The target is an unannotated protein from Verrucomicrobiota, or possibly one domain of it.

Target sequence: MNVEENENIKQLLATNATLVQQKKALGWLADYCEESYILNLPPSTAALTALEKYAKKAKADAALKRRAAKLAKQYKLR

Starting nanobody, numbered sequentially: QVQLVESGGGLVQPGGSLRLSCAASGSTFGIKIMGWYRQAPGEQRESVASMLSHGGALYADSVKGRFTISRDNAKNTVALQMNSLKPEDTAVYYCHAYQKIRGIGIHYWGQGTQVTVSS

A model of the two together, with the target as the first chain:
């Protein structure tokens, strides 16, 4: 797992992250998932887990939660 | 149109090192990914390492810890430092770029450079 992945996962899930910070982190993870798919390499389990956790946060924007859930479902690999 | 020129291939002994380099030229705006694929005879081309659009790198499991991809901040160039080479790494290595324009992705490939790991 690289430094950029860790920082975006941390920022996405931080209890005090602003909406802007959450949007930026989610956007980064969305691009990461698309690019890993293009490369025929699975996204990391940590990234997919973070998206699933975000989708279930009680105090997060509903549209962003729906986006996170869709990404996790689309790119889920076990 | 994007042109990719790679260099640095060759013959090395197991445990040896090589450094591959690739430069992109032409209409390089919109390149999201630059990296390396490889293909051994009779095998399908596979992703080895790539530098992603927002920074960071993605590696195939078989090369993690041995290969390092880097990008020259001043140019559209990427390099692949290959350490602890194994006979299984023998392949033609292709520079790859992925460009996205209006939602349409375009893949570009170099001509390939041979890497041979043999005692």
């Amino acid at each position: 797992m690289n430094v950029e992945e860790n920082e975006n996962i941390k920022q996405l899930l931080a209890t005090n992250a602003t909406l802007v910070q959450q949007k930026k982190a989610l956007g980064w993870l969305a691009d990461y998932c698309e690019e890993s798919y293009i490369l025929n390499l699975p996204p990391s389990t940590a990234a997919l887990t973070a998206l699933e956790k975000y989708a279930k946060k009680a105090k997060a924007d509903a549209a962003l939660k729906r986006r996170a859930a869709k990404l996790a479902k689309q790119y889920k690999l076990r | 149109q994007v042109q990719l020129v790679e260099s640095g291939g060759g013959l090395v002994q197991p445990g040896g090192s090589l450094r591959l380099s690739c430069a992109a030229s032409g209409s390089t705006f919109g390149i999201k990914i630059m990296g390396w694929y490889r293909q051994a005879p009779g095998e399908q081309r596979e992703s080895v390492a790539s530098m992603l659009s927002h920074g960071g790198a993605l590696y195939a499991d078989s090369v993690k810890g041995r290969f390092t991809i880097s990008r020259d901040n001043a140019k559209n160039t990427v390099a692949l430092q290959m350490n602890s080479l194994k006979p299984e790494d023998t392949a033609v290595y292709y520079c790859h770029a992925y460009q996205k324009i209006r939602g349409i992705g375009i893949h570009y490939w170099g001509q390939g450079t041979q890497v041979t790991v043999s005692s």

All structures and effects on binding here are computed predictions, not measurements.

## Trial 1

Q: Does S50V+A57V+Y98H make the binder stick better?

A: No, predicted binding is far worse. In the starting binder, CDR2's Ser50 rests against target Leu39, Ala57 makes a backbone hydrogen bond to target Asn2, and CDR3's Tyr98 meets target Ile38. The variant has no reliable pose, so the cause is unclear.

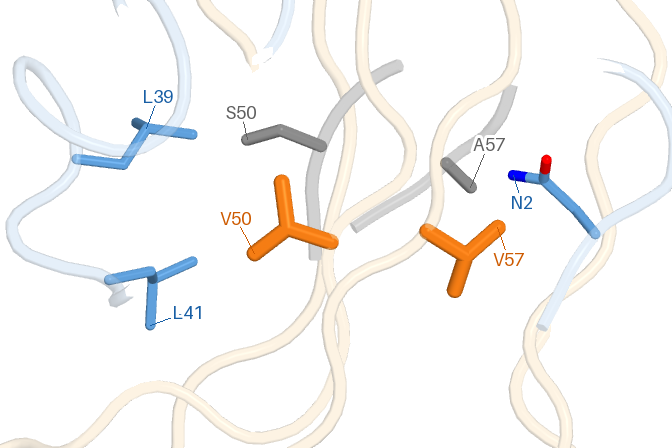
S50V and A57V near target Asn2, Leu39 and Leu41, with old side chains gray, new ones orange and target residues blue. Each close-up shows one of several predicted models, with close polar atoms joined by dashes; some don't hold up in repeat predictions, and the text doesn't count them.

## Trial 2

Q: True or false: S53T+Y98R strengthens binding.

A: True, predicted binding improves, and this becomes the current lead. Binder Arg98 keeps the contact with target Ile38 and adds a salt bridge to Glu35, while CDR2's position 53 loses its hydrogen bonds to that glutamate. Arginine plausibly suits this acidic helix, though neither mutation is tested alone.

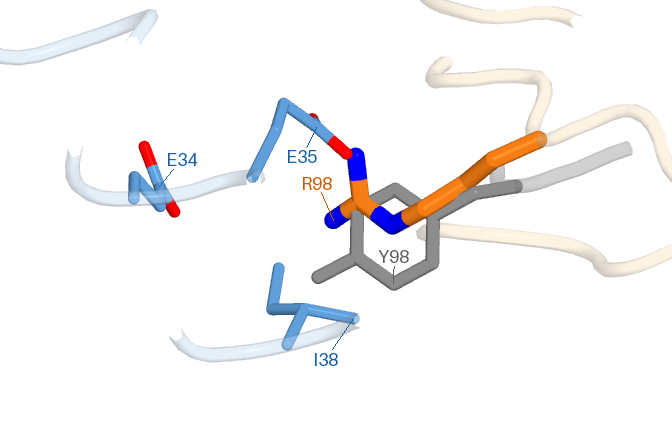
Y98R beside target Glu34, Glu35 and Ile38.

## Trial 3

Q: How does L52F+Y59H affect complex formation?

A: It is predicted to be strongly disfavoured. In CDR2, Leu52 lies against target Asp31, Tyr32 and Glu35, while Tyr59 only grazes target Leu41 and Pro42. No dependable pose emerges; a rigid ring may fit leucine's place poorly.

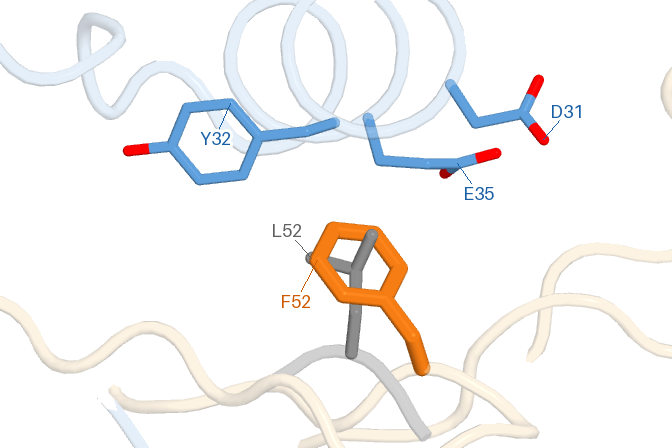
L52F beside target Asp31, Tyr32 and Glu35.

## Trial 4

Q: What happens to binding with S50D+G55R+Y59W?

A: It is predicted to get much weaker. All three CDR2 positions have only marginal contacts beforehand, and the variant cannot be placed reliably. Added bulk or charge could be responsible, but the contacts do not say.

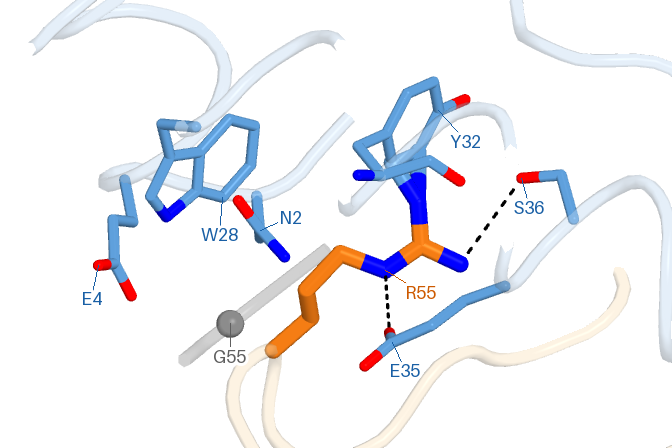
G55R near target Asn2, Glu4 and Trp28.

## Trial 5

Q: Does L58F+R98Y leave binding unchanged?

A: No, modelled binding drops sharply, with no trustworthy pose. CDR2's Leu58 nestles among target Tyr32, Glu35, Ser36 and Leu41, where phenylalanine may be too large. Binder Tyr98 also cannot supply arginine's salt bridge to target Glu35.

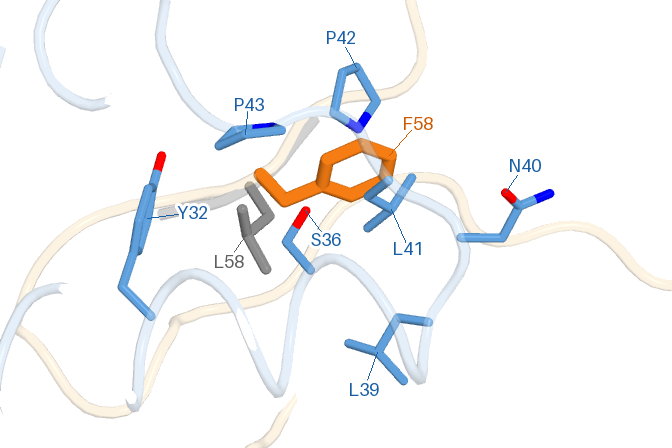
L58F overlaid on the earlier pose, near target Tyr32, Ser36 and Leu41.

## Trial 6

Q: Is K32R+R98Y+I101L an upgrade over the current lead?

A: No, it is a predicted downgrade. Binder Tyr98 still meets target Ile38, but the salt bridge to target Glu35 passes to Arg32 in CDR1. CDR3's position 101 makes no lasting contact either way, and binder Ala57 loses its backbone bond to target Tyr32. Where a salt bridge comes from may matter.

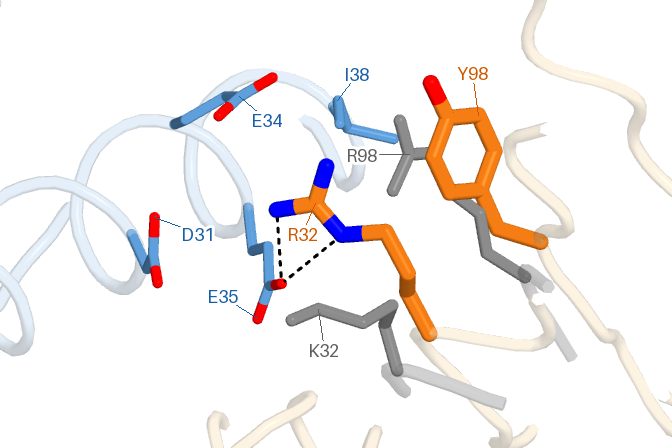
R98Y and K32R near target Asp31, Glu35 and Ile38.

## Trial 7

Q: Does A57G+L58A help the binder stick?

A: No, expected binding is far worse, and the pose is uncertain. Alanine removes most of the side chain that meets target Tyr32 and Leu41, while glycine may loosen the CDR2 backbone that bonds to Tyr32.

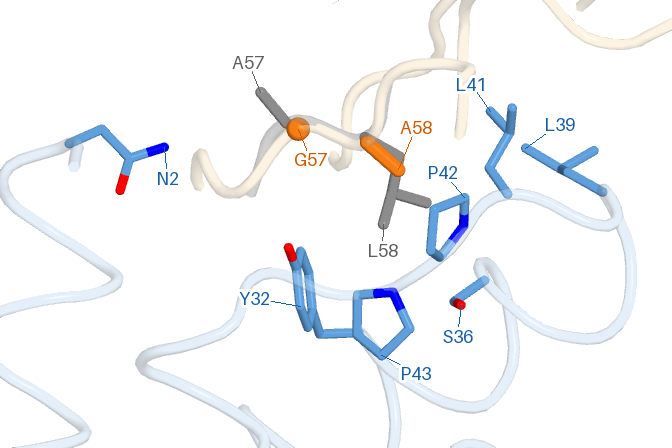
L58A and A57G overlaid on the earlier pose, near target Tyr32, Ser36 and Leu41.

## Trial 8

Q: True or false: G55S+G56L+K100R strengthens binding.

A: True, modelled binding improves, and all three mutations join the current lead. The two CDR2 glycines scarcely reached the target. Now Ser55 hydrogen-bonds to target Asn2, Leu56 lies against target Asn2, Trp28 and Tyr32, and both make backbone hydrogen bonds to target Glu4. In CDR3, position 100 switches its salt bridge from target Glu34 to Asp31.

The binder also shifts: its Ser50 gains a hydrogen bond to target Glu35, while Ala57 loses its bond to target Tyr32. Covering the aromatic patch with leucine plausibly helps, but the credit cannot be divided.

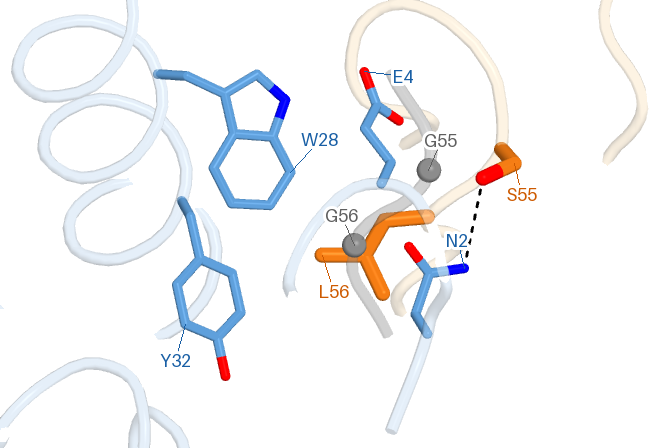
G56L and G55S beside target Asn2, Glu4, Trp28 and Tyr32.

## Trial 9

Q: What does S50V+L52K do to complex formation?

A: It is predicted to be heavily disfavoured, leaving no credible pose. Valine cannot make binder Ser50's side-chain bond to target Glu35. Lysine brings charge where binder Leu52 touches target Trp28 and Tyr32, which may be costly despite the nearby acids.

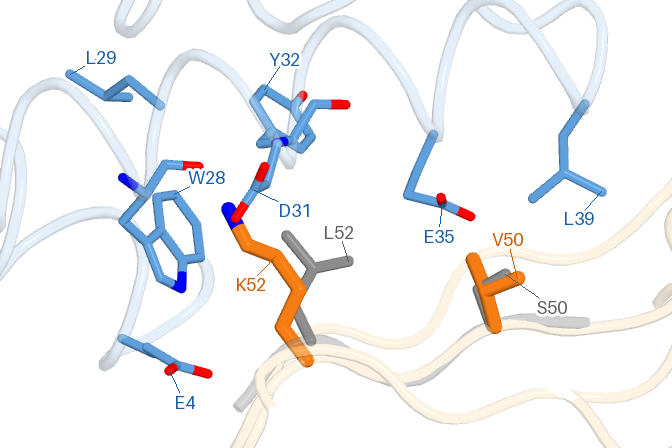
L52K and S50V overlaid on the earlier pose, near target Trp28, Tyr32 and Glu35.

## Trial 10

Q: What happens if we go with L58P+Y59F?

A: Predicted binding gets much weaker, and the placement is unreliable. Proline may distort CDR2 and sacrifice Leu58's packing against target Tyr32, Glu35 and Leu39. Binder Tyr59 only skims the target beforehand.

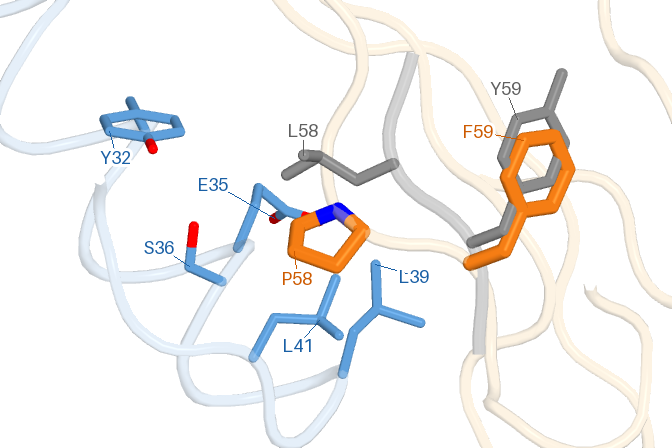
L58P and Y59F overlaid on the earlier pose, near target Tyr32, Leu39 and Leu41.

## Trial 11

Q: Does K32Y+H54E+H107D leave binding unchanged?

A: No, computed binding falls steeply. CDR2's His54 hydrogen-bonds to target Glu4, whereas Glu54 has no stable contact and the binder shifts. Neither Tyr32 in CDR1 nor Asp107 in CDR3 engages the target. A more negative binder may be repelled by this acidic surface.

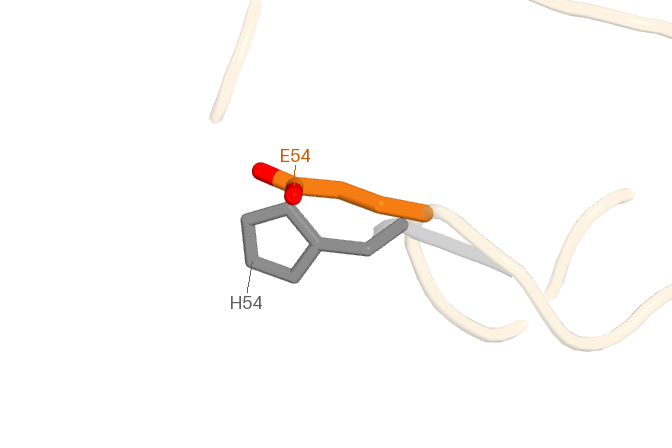
H54E, with the old binder overlaid on the new pose and no target residue near enough to draw.

## Trial 12

Q: Is G30S+K32Y+I33L an upgrade?

A: No, it is a large predicted downgrade, without a reliable pose. Of these CDR1 positions, only Ile33 sits firmly on the target, at Asp31 and Glu35. Its branched shape may matter, though the other mutations could contribute.

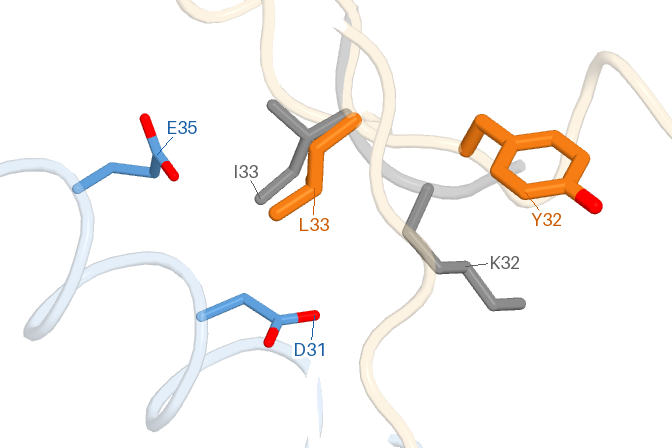
I33L and K32Y overlaid on the earlier pose, near target Asp31 and Glu35.

## Trial 13

Q: Does S50G+T53E make the binder hold on better?

A: No, predicted binding is far worse. Beforehand, binder Ser50 and Thr53 hydrogen-bond to target Glu35 and Glu4 respectively. Losing the serine hydroxyl may hurt, but there is no dependable pose to check.

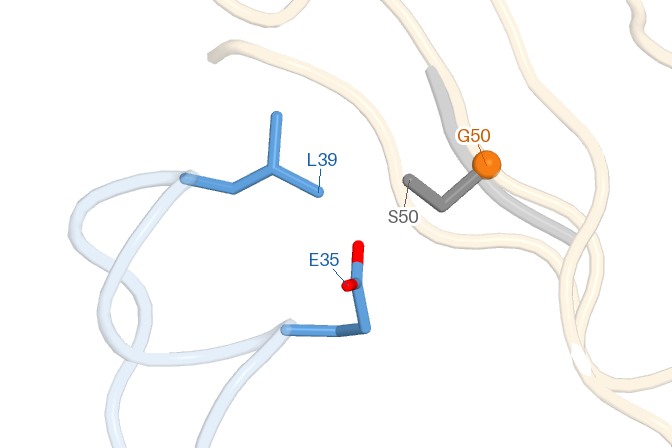
S50G overlaid on the earlier pose, near target Glu35 and Leu39.

## Trial 14

Q: True or false: S50N+L58A strengthens binding.

A: False; modelled binding is much weaker and the pose unresolved. Asparagine may not reproduce binder Ser50's bond to target Glu35, and alanine is probably too short to cover target Tyr32 and Leu39.

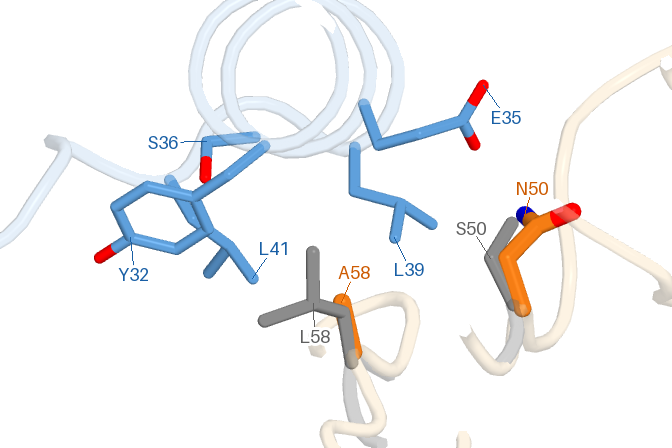
L58A and S50N overlaid on the earlier pose, near target Tyr32, Glu35 and Leu39.

## Trial 15

Q: How does I33M+L52F affect complex formation?

A: It is predicted to be disfavoured. Binder Met33 only brushes target Glu35, where isoleucine pressed against both Asp31 and Glu35. Binder Phe52 retains target Trp28, Asp31 and Tyr32 but loses Glu35. Both replacements are hydrophobic, suggesting that shape matters too.

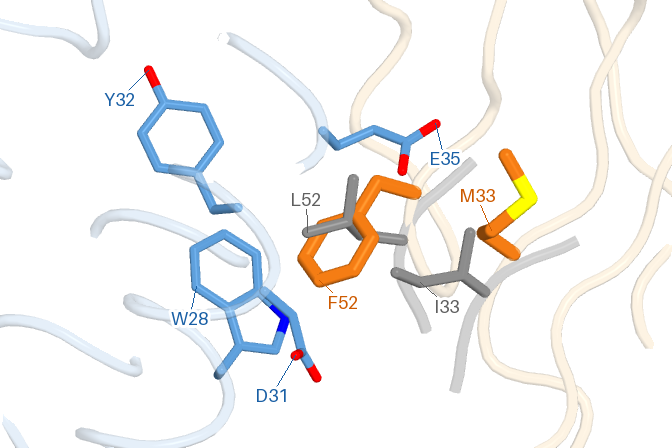
L52F and I33M beside target Trp28, Asp31, Tyr32 and Glu35.

## Trial 16

Q: What happens to binding with I33M+S50Y+R100Y?

A: It is expected to weaken greatly, and no convincing pose appears. Binder Tyr100 lacks the charge for a salt bridge to target Asp31. Near target Glu35, binder Tyr50 may crowd the interface and Met33 may fit less snugly.

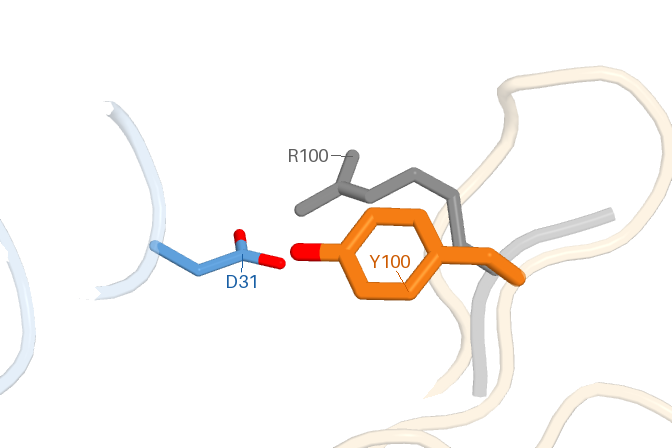
R100Y overlaid on the earlier pose, near target Asp31.

## Trial 17

Q: Does T53E+H54T leave binding unchanged?

A: No, predicted binding goes up, and both mutations are kept. Binder Thr54 preserves histidine's hydrogen bonds to target Glu4. Binder Glu53 trades threonine's hydrogen bond for a backbone one to Glu4, while bringing like charges close, and Leu52 loses contact with target Glu35. These contacts do not readily explain the gain.

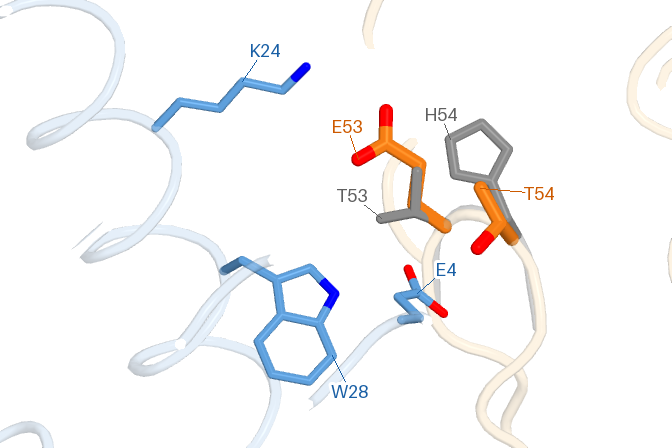
T53E and H54T near target Glu4, Lys24 and Trp28.

## The resulting design

The best design comes from trial 17. It carries S53E+H54T+G55S+G56L+Y98R+K100R relative to the start and is predicted to bind far better, with a confidently modelled interface.

Final sequence: QVQLVESGGGLVQPGGSLRLSCAASGSTFGIKIMGWYRQAPGEQRESVASMLETSLALYADSVKGRFTISRDNAKNTVALQMNSLKPEDTAVYYCHARQRIRGIGIHYWGQGTQVTVSS

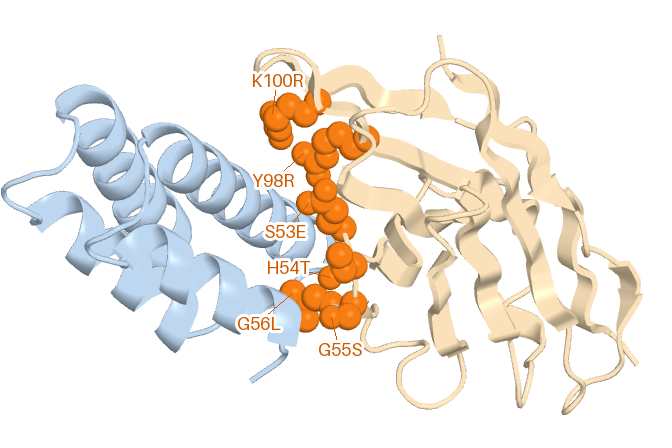
The final complex, with the target pale blue, the binder pale orange and side chains that differ from the start as orange spheres.

## What this target wants

The predictions favor arginines at binder positions 98 and 100, facing target Asp31, Glu34 and Glu35. They favor aliphatic packing alongside: binder Ile33 against the acidic helix, and leucines at 52, 56 and 58 across target Trp28, Tyr32 and Leu39. Small polar residues supply hydrogen bonds, from binder Ser50, Thr54 and Ser55 to target Glu35, Glu4 and Asn2 respectively, while positions 53 to 56 hold Glu4 through backbone bonds.

They disfavor designs that replace binder Ser50, reshape Ile33, Leu52 or Leu58, or swap either arginine for tyrosine. Added negative charge calls for caution, although Glu53 is accommodated alongside Thr54. Because every trial combines mutations, these preferences for single positions remain inferences.